Designing a minibinder against a BrnT family toxin

How does a small helical protein hold on to a surface that is partly greasy, partly acidic and built largely from loops? This site on a BrnT family toxin mixes nonpolar side chains with carboxylates and exposed backbone, and any polar group a binder covers needs compensation for the water it loses.

The target sequence: MEFEWNLEKARKNFNKHKVSFQEAATVFNDPLSLTFPDPDHSIGESRYIIIGISSLGQVLVIAHTERRTNIRIISARKATPKERRFYEQETE

The starting binder, 66 residues long: EDSDEEIMRDMRRTYRRIVRDLKDPPKVAARIARLGALLVEAGGSPEVRKLYDSMMNVINEILADQ

The two are predicted to dock like this:
């Protein structure tokens, strides 16, 4: 699994959210991450939202697109308390 | 096969509780032991082993950074 991102977006995202795209990429190793399509951003490319735990123990919400075998990270932030509870709830 | 699914469901529940309570070392340790016990209960299932390994990889990275 390979990742790509715009370096200037990564820098702006870190300044705003204090989450590096390097950390964000580790969420894709989480076997219980949840991925949802984002229909409001589907024009021209498919955009997805993933929620999961990072290697630093943070539950993150990440916007990304798929480009063949690569994942392009667009933005990353810490989950809100409500989003964290959604990820943490027990489901069957 | 159906018992493997029940074991993996319990593993997923246990993993979510580890994530929830990361700041509580006794709870984390007990739940990690629970994951190991579930793997033993699975009796060598490759599917359960694969899930266990992926969970522990994430958990171990988190714990090593603390």
């Amino acid at each position: 699994m390979e990742f790509e991102w715009n370096l200037e977006k990564a820098r702006k995202n870190f300044n705003k959210h204090k989450v590096s795209f390097q950390e964000a990429a580790t969420v894709f190793n989480d076997p219980l991450s949840l991925t949802f399509p984002d229909p409001d951003h589907s024009i021209g490319e498919s955009r997805y939202i993933i929620i999961g735990i990072s290697s630093l123990g943070q539950v993150l919400v990440i916007a990304h697109t798929e480009r063949r075998t690569n994942i392009r990270i667009i933005s990353a932030r810490k989950a809100t308390p409500k989003e964290r509870r959604f990820y943490e709830q027990e489901t069957e | 096969e159906d018992s493997d699914e029940e074991i993996m469901r319990d593993m997923r529940r246990t993993y979510r509780r580890i994530v929830r309570d990361l700041k509580d070392p006794p709870k984390v340790a007990a739940r990690i032991a629970r994951l190991g016990a579930l793997l033993v209960e699975a009796g060598g299932s490759p599917e359960v082993r694969k899930l266990y390994d992926s969970m522990m990889n994430v958990i171990n990275e988190i714990l090593a950074d603390q």

Every structure and every effect on binding here is computed, with nothing measured. The binder presents helices 1 and 3 to the target. Each mutant carries one swap in the binder and is compared with the reference, the best design so far.

Problem. Choose one label for L22E: beneficial, detrimental, or neutral.

Solution. Strongly detrimental, as predicted. The binder's loop residue Leu22 rests against target Gly57, and with glutamate no reliable bound arrangement emerges. A charge is probably hard to accommodate against glycine's bare backbone.

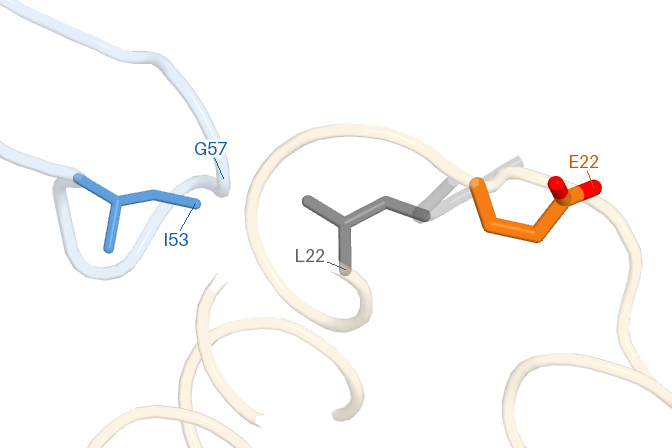
L22E laid onto the earlier pose near target Ile53 and Gly57, with the old side chain gray, the new one orange and target residues blue. Only one of the repeated predictions is pictured each time, with dashes for its possible hydrogen bonds; only those that persist from model to model count as bonds in the text.

Problem. Is the Y15K mutant expected to bind less or more avidly than the reference?

Solution. Far less avidly, in the prediction. Tyr15, on binder helix 1, hydrogen-bonds to target Asp30 and lies against Pro31 and Leu32. The mutant cannot be placed with confidence, suggesting that a positive charge is no substitute for the ring and its hydroxyl.

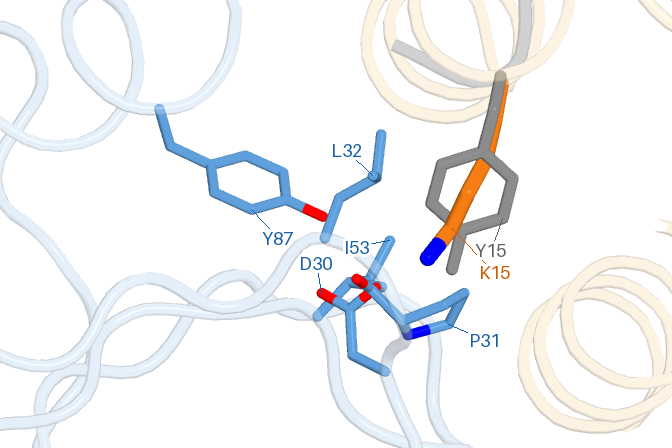
Y15K laid onto the earlier pose near target Asp30, Pro31 and Leu32.

Problem. R16P would impair recognition of the target. True?

Solution. True; predicted recognition suffers greatly. Binder Arg16 leans on target Leu32, whereas the mutant finds no convincing fit. Proline lacks a backbone amide hydrogen and probably disrupts helix 1.

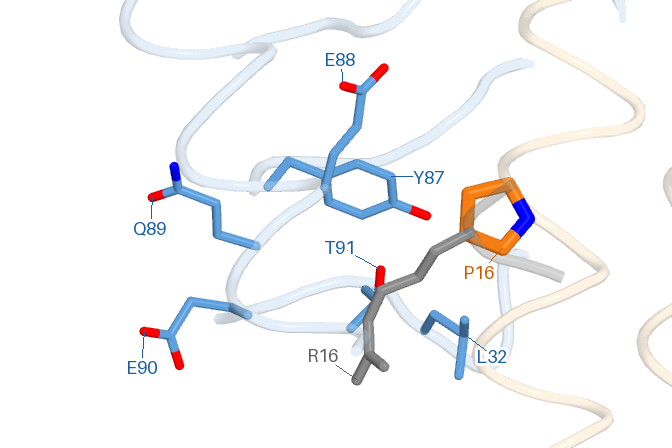
R16P with target Leu32 and Tyr87 through Thr91.

Problem. Is D65N beneficial, detrimental, or neutral?

Solution. Strongly beneficial in the model, and this mutant becomes the reference. On binder helix 3, Asp65 touches target Leu56. Asparagine keeps that contact and adds a hydrogen bond to the backbone of target Ser55. Its amide can donate a hydrogen where a carboxylate cannot, which plausibly explains the gain.

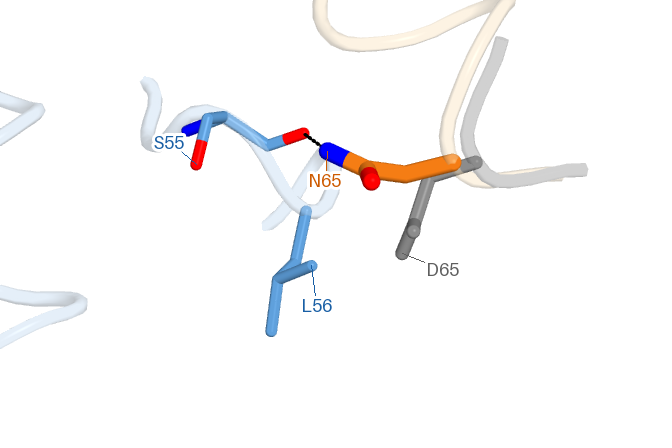
D65N with target Ser55 and Leu56.

Problem. Does R13V bind less or more avidly than the reference?

Solution. Less avidly, by prediction. Binder Arg13 reaches from helix 1 to form a salt bridge with target Glu90. Valine, short and uncharged, makes no lasting contact.

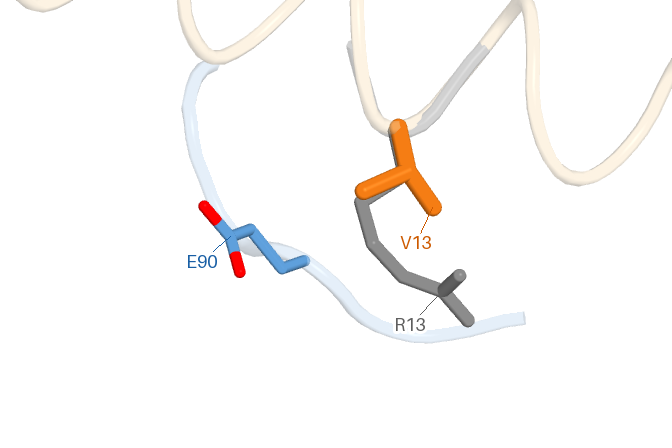
R13V with target Glu90.

Problem. M55L would impair recognition. True?

Solution. True, and the computed loss is large. Met55, on binder helix 3, only grazes target Pro31. Leucine sits more firmly against it, while binder Tyr15 loses its packing on target Asp30 and Pro31. The branched side chain may be unsettling the tyrosine.

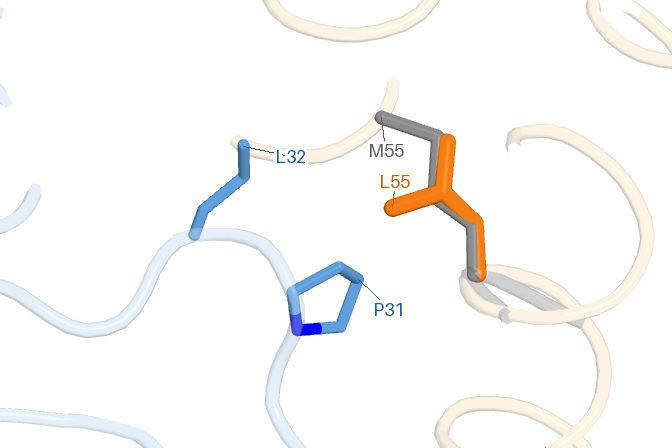
M55L with target Pro31 and Leu32.

Problem. Which label fits L22D: beneficial, detrimental, or neutral?

Solution. Detrimental, by a wide predicted margin. Aspartate gives up the leucine's contact with target Gly57, and helix 1 loses contacts with target Asp30, Arg84 and Gln89, though it gains one with Glu92. As with glutamate, an acid seems ill suited to this loop position.

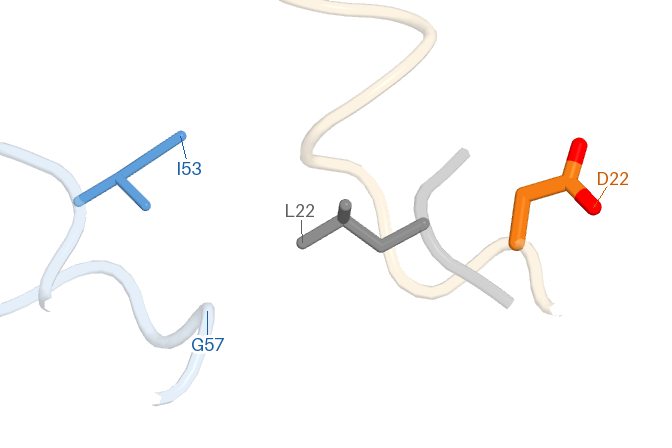
L22D with target Ile53 and Gly57.

Problem. Would you expect R16V to bind less or more avidly?

Solution. Less avidly, as modelled. In the reference, binder Arg16 touches target Leu32 and Glu90 and hydrogen-bonds to the backbone of Gln89. Valine instead meets target Glu88 and Thr91, apparently a poor exchange for arginine's reach and charge.

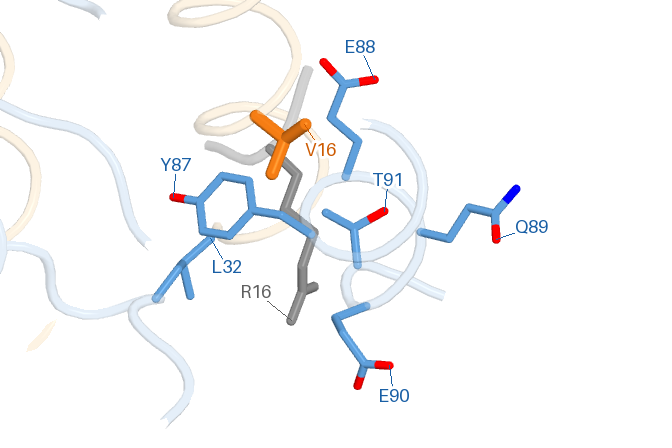
R16V with target Leu32 and Tyr87 through Thr91.

Problem. V19F would impair recognition. True?

Solution. True; predicted binding weakens. Val19, on binder helix 1, nestles against target Ile53 and Tyr87, and its backbone hydrogen-bonds to target Arg84. Phenylalanine retains only Ile53, and binder Tyr15, Arg16 and Arg20 also lose contacts. The ring is probably too bulky for the helix to settle.

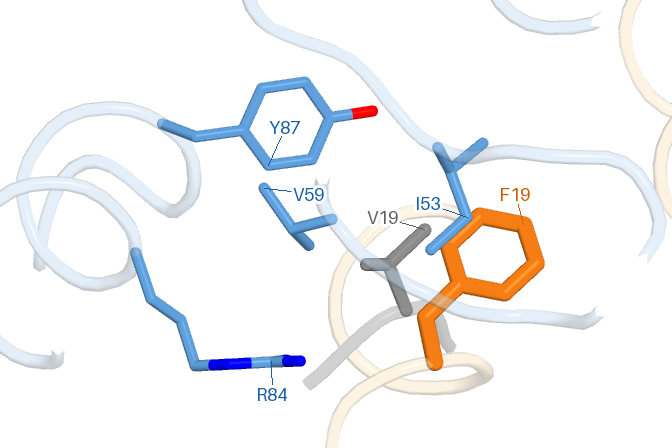
V19F with target Ile53, Val59, Arg84 and Tyr87.

Problem. Choose a label for R13I: beneficial, detrimental, or neutral.

Solution. Detrimental in the prediction. Like valine, isoleucine forfeits the salt bridge to target Glu90 and finds no stable partner. A slightly larger hydrocarbon does not seem to replace a long, charged side chain.

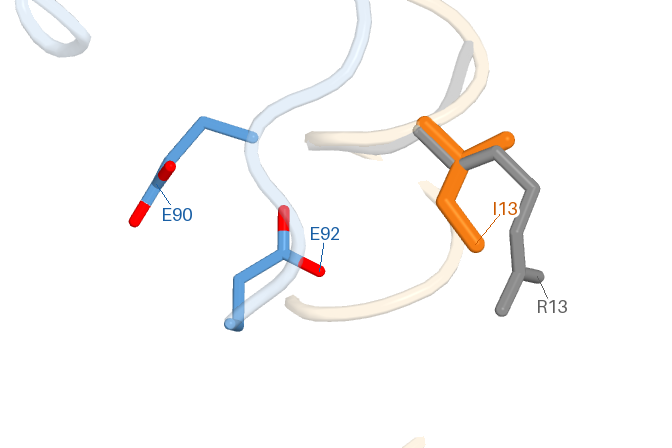
R13I with target Glu90 and Glu92.

Problem. Does E1S bind less or more avidly than the reference?

Solution. More avidly, as computed, so E1S joins D65N in the reference. Neither glutamate nor serine at the binder's first position holds on to the target, and the contacts do not explain the gain. Binder Arg16 even loses its hydrogen bond to target Gln89. Reduced repulsion from an acidic site is one possibility.

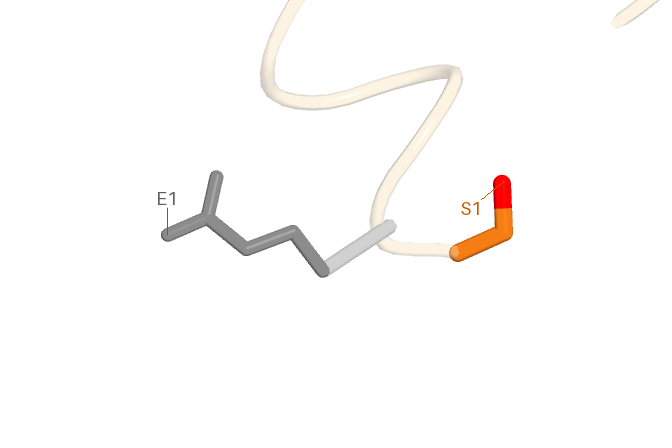
E1S, with the old binder laid onto the new pose and no target residue near enough to draw.

Problem. V58W would impair recognition. True?

Solution. Not true; predicted recognition stays about steady, and the swap is not kept. Val58, on binder helix 3, touches target Asn29. Tryptophan also reaches target Thr26, Asp30, Pro31, Ser54 and Ser55 and hydrogen-bonds to the backbone of Ile53, while binder Ile62 trades target Gly57 for Ile53. A broader footprint need not be a better one.

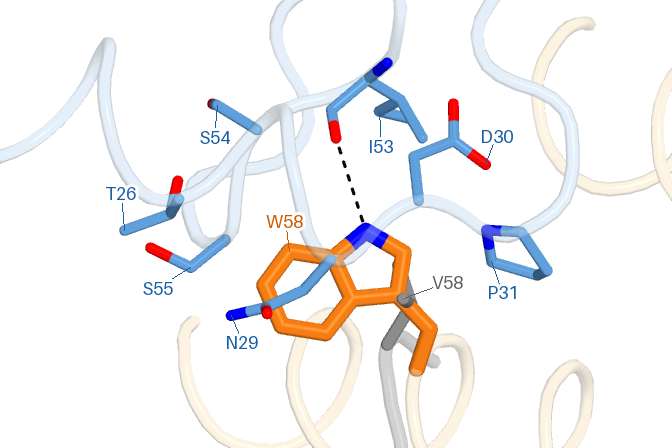
V58W with target Thr26, Asn29 through Pro31, and Ile53 through Ser55.

Problem. Is R9H beneficial, detrimental, or neutral?

Solution. Roughly neutral in the model, so the reference stands. Arginine and histidine at this helix 1 position both lie against target Glu92. Neither forms a salt bridge there, which may be why the charge matters little.

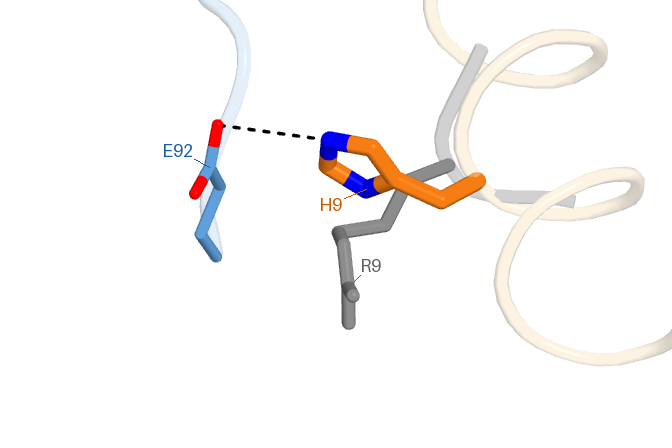
R9H with target Glu92.

Problem. Can you tell whether D2R binds less or more avidly?

Solution. More avidly, by prediction, and the swap is carried into the reference. Neither residue at this position in the binder's opening loop has a persistent target partner, so contacts again offer no explanation. Reversing the charge may improve long-range attraction to the acidic site.

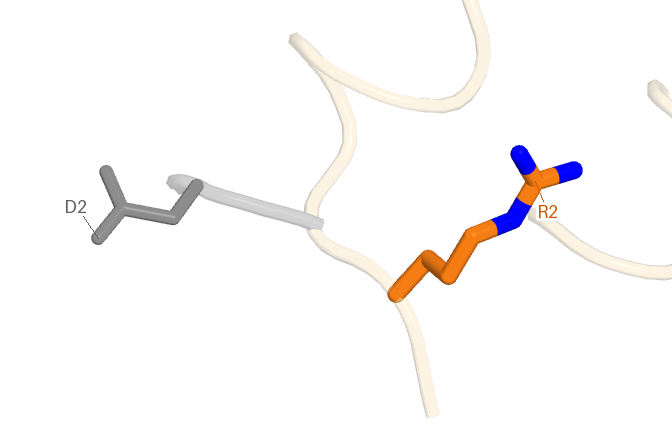
D2R, with the old binder laid onto the new pose and no target residue within drawing range.

Problem. R17L would impair recognition. True?

Solution. Not true; computed recognition is about the same, and the reference keeps arginine. Arg17, on binder helix 1, forms a salt bridge with target Glu90, while leucine has no regular contact. Perhaps the bridge is dispensable because binder Arg13 also lies against that glutamate.

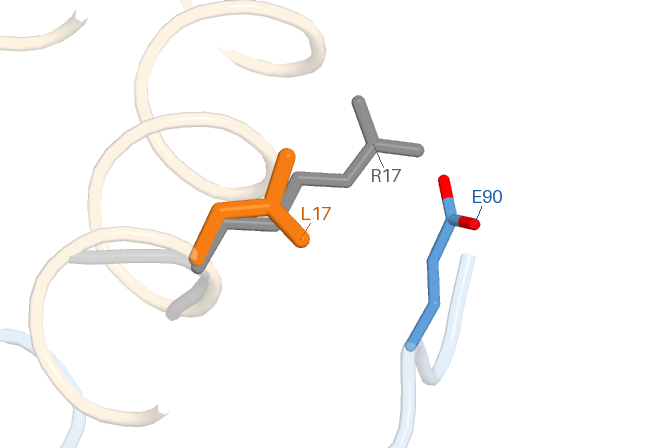
R17L with target Glu90.

Problem. Pick one label for L22G: beneficial, detrimental, or neutral.

Solution. Detrimental, as modelled. Without a side chain, the binder's loop loses its hold on target Gly57. Glycine costs less than either acid does against earlier references, suggesting that losing leucine is one penalty and adding negative charge another.

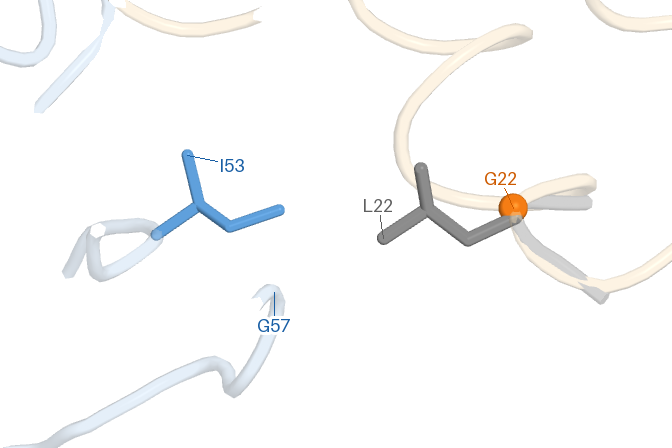
L22G with target Ile53 and Gly57.

Problem. Should M55I bind less or more avidly than the reference?

Solution. Far less avidly, in the prediction. Binder Met55 now brushes target Pro31 and Leu32. Isoleucine brushes only Pro31, and binder Val58 loses target Asn29. Taken with leucine, this suggests a need for a flexible, unbranched side chain, though such light contacts hardly explain the size of the loss.

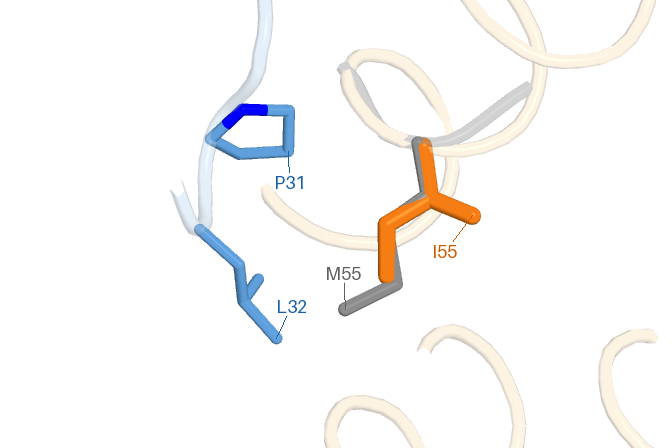
M55I with target Pro31 and Leu32.

The best design overall carries E1S, D2R and D65N, and is predicted to bind far better than the start, with a confidently modelled interface.

Its sequence: SRSDEEIMRDMRRTYRRIVRDLKDPPKVAARIARLGALLVEAGGSPEVRKLYDSMMNVINEILANQ

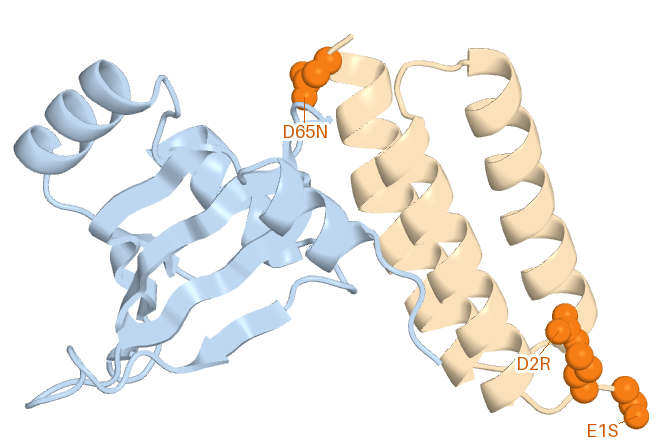
The final complex, with the target pale blue, the binder pale orange and the side chains changed by E1S, D2R and D65N as orange spheres.

What, then, does this target want? On binder helix 1, the predictions favor tyrosine at 15 against the target's Asp30 to Leu32 loop, compact valine at 19 against target Ile53 and Tyr87, and long, positive arginines at 13 and 16. In the following loop they favor nonpolar leucine at 22. On helix 3 they favor unbranched methionine at 55 and a neutral amide at 65 that can bond to the target's backbone. They also prefer a binder without acids at its first two positions, while positions 9, 17 and 58 tolerate the swaps tried without gaining from them.

The predictions argue against acids or glycine at binder position 22, lysine at 15, proline or valine at 16, short hydrocarbons at 13, a bulky ring at 19 and branching at 55.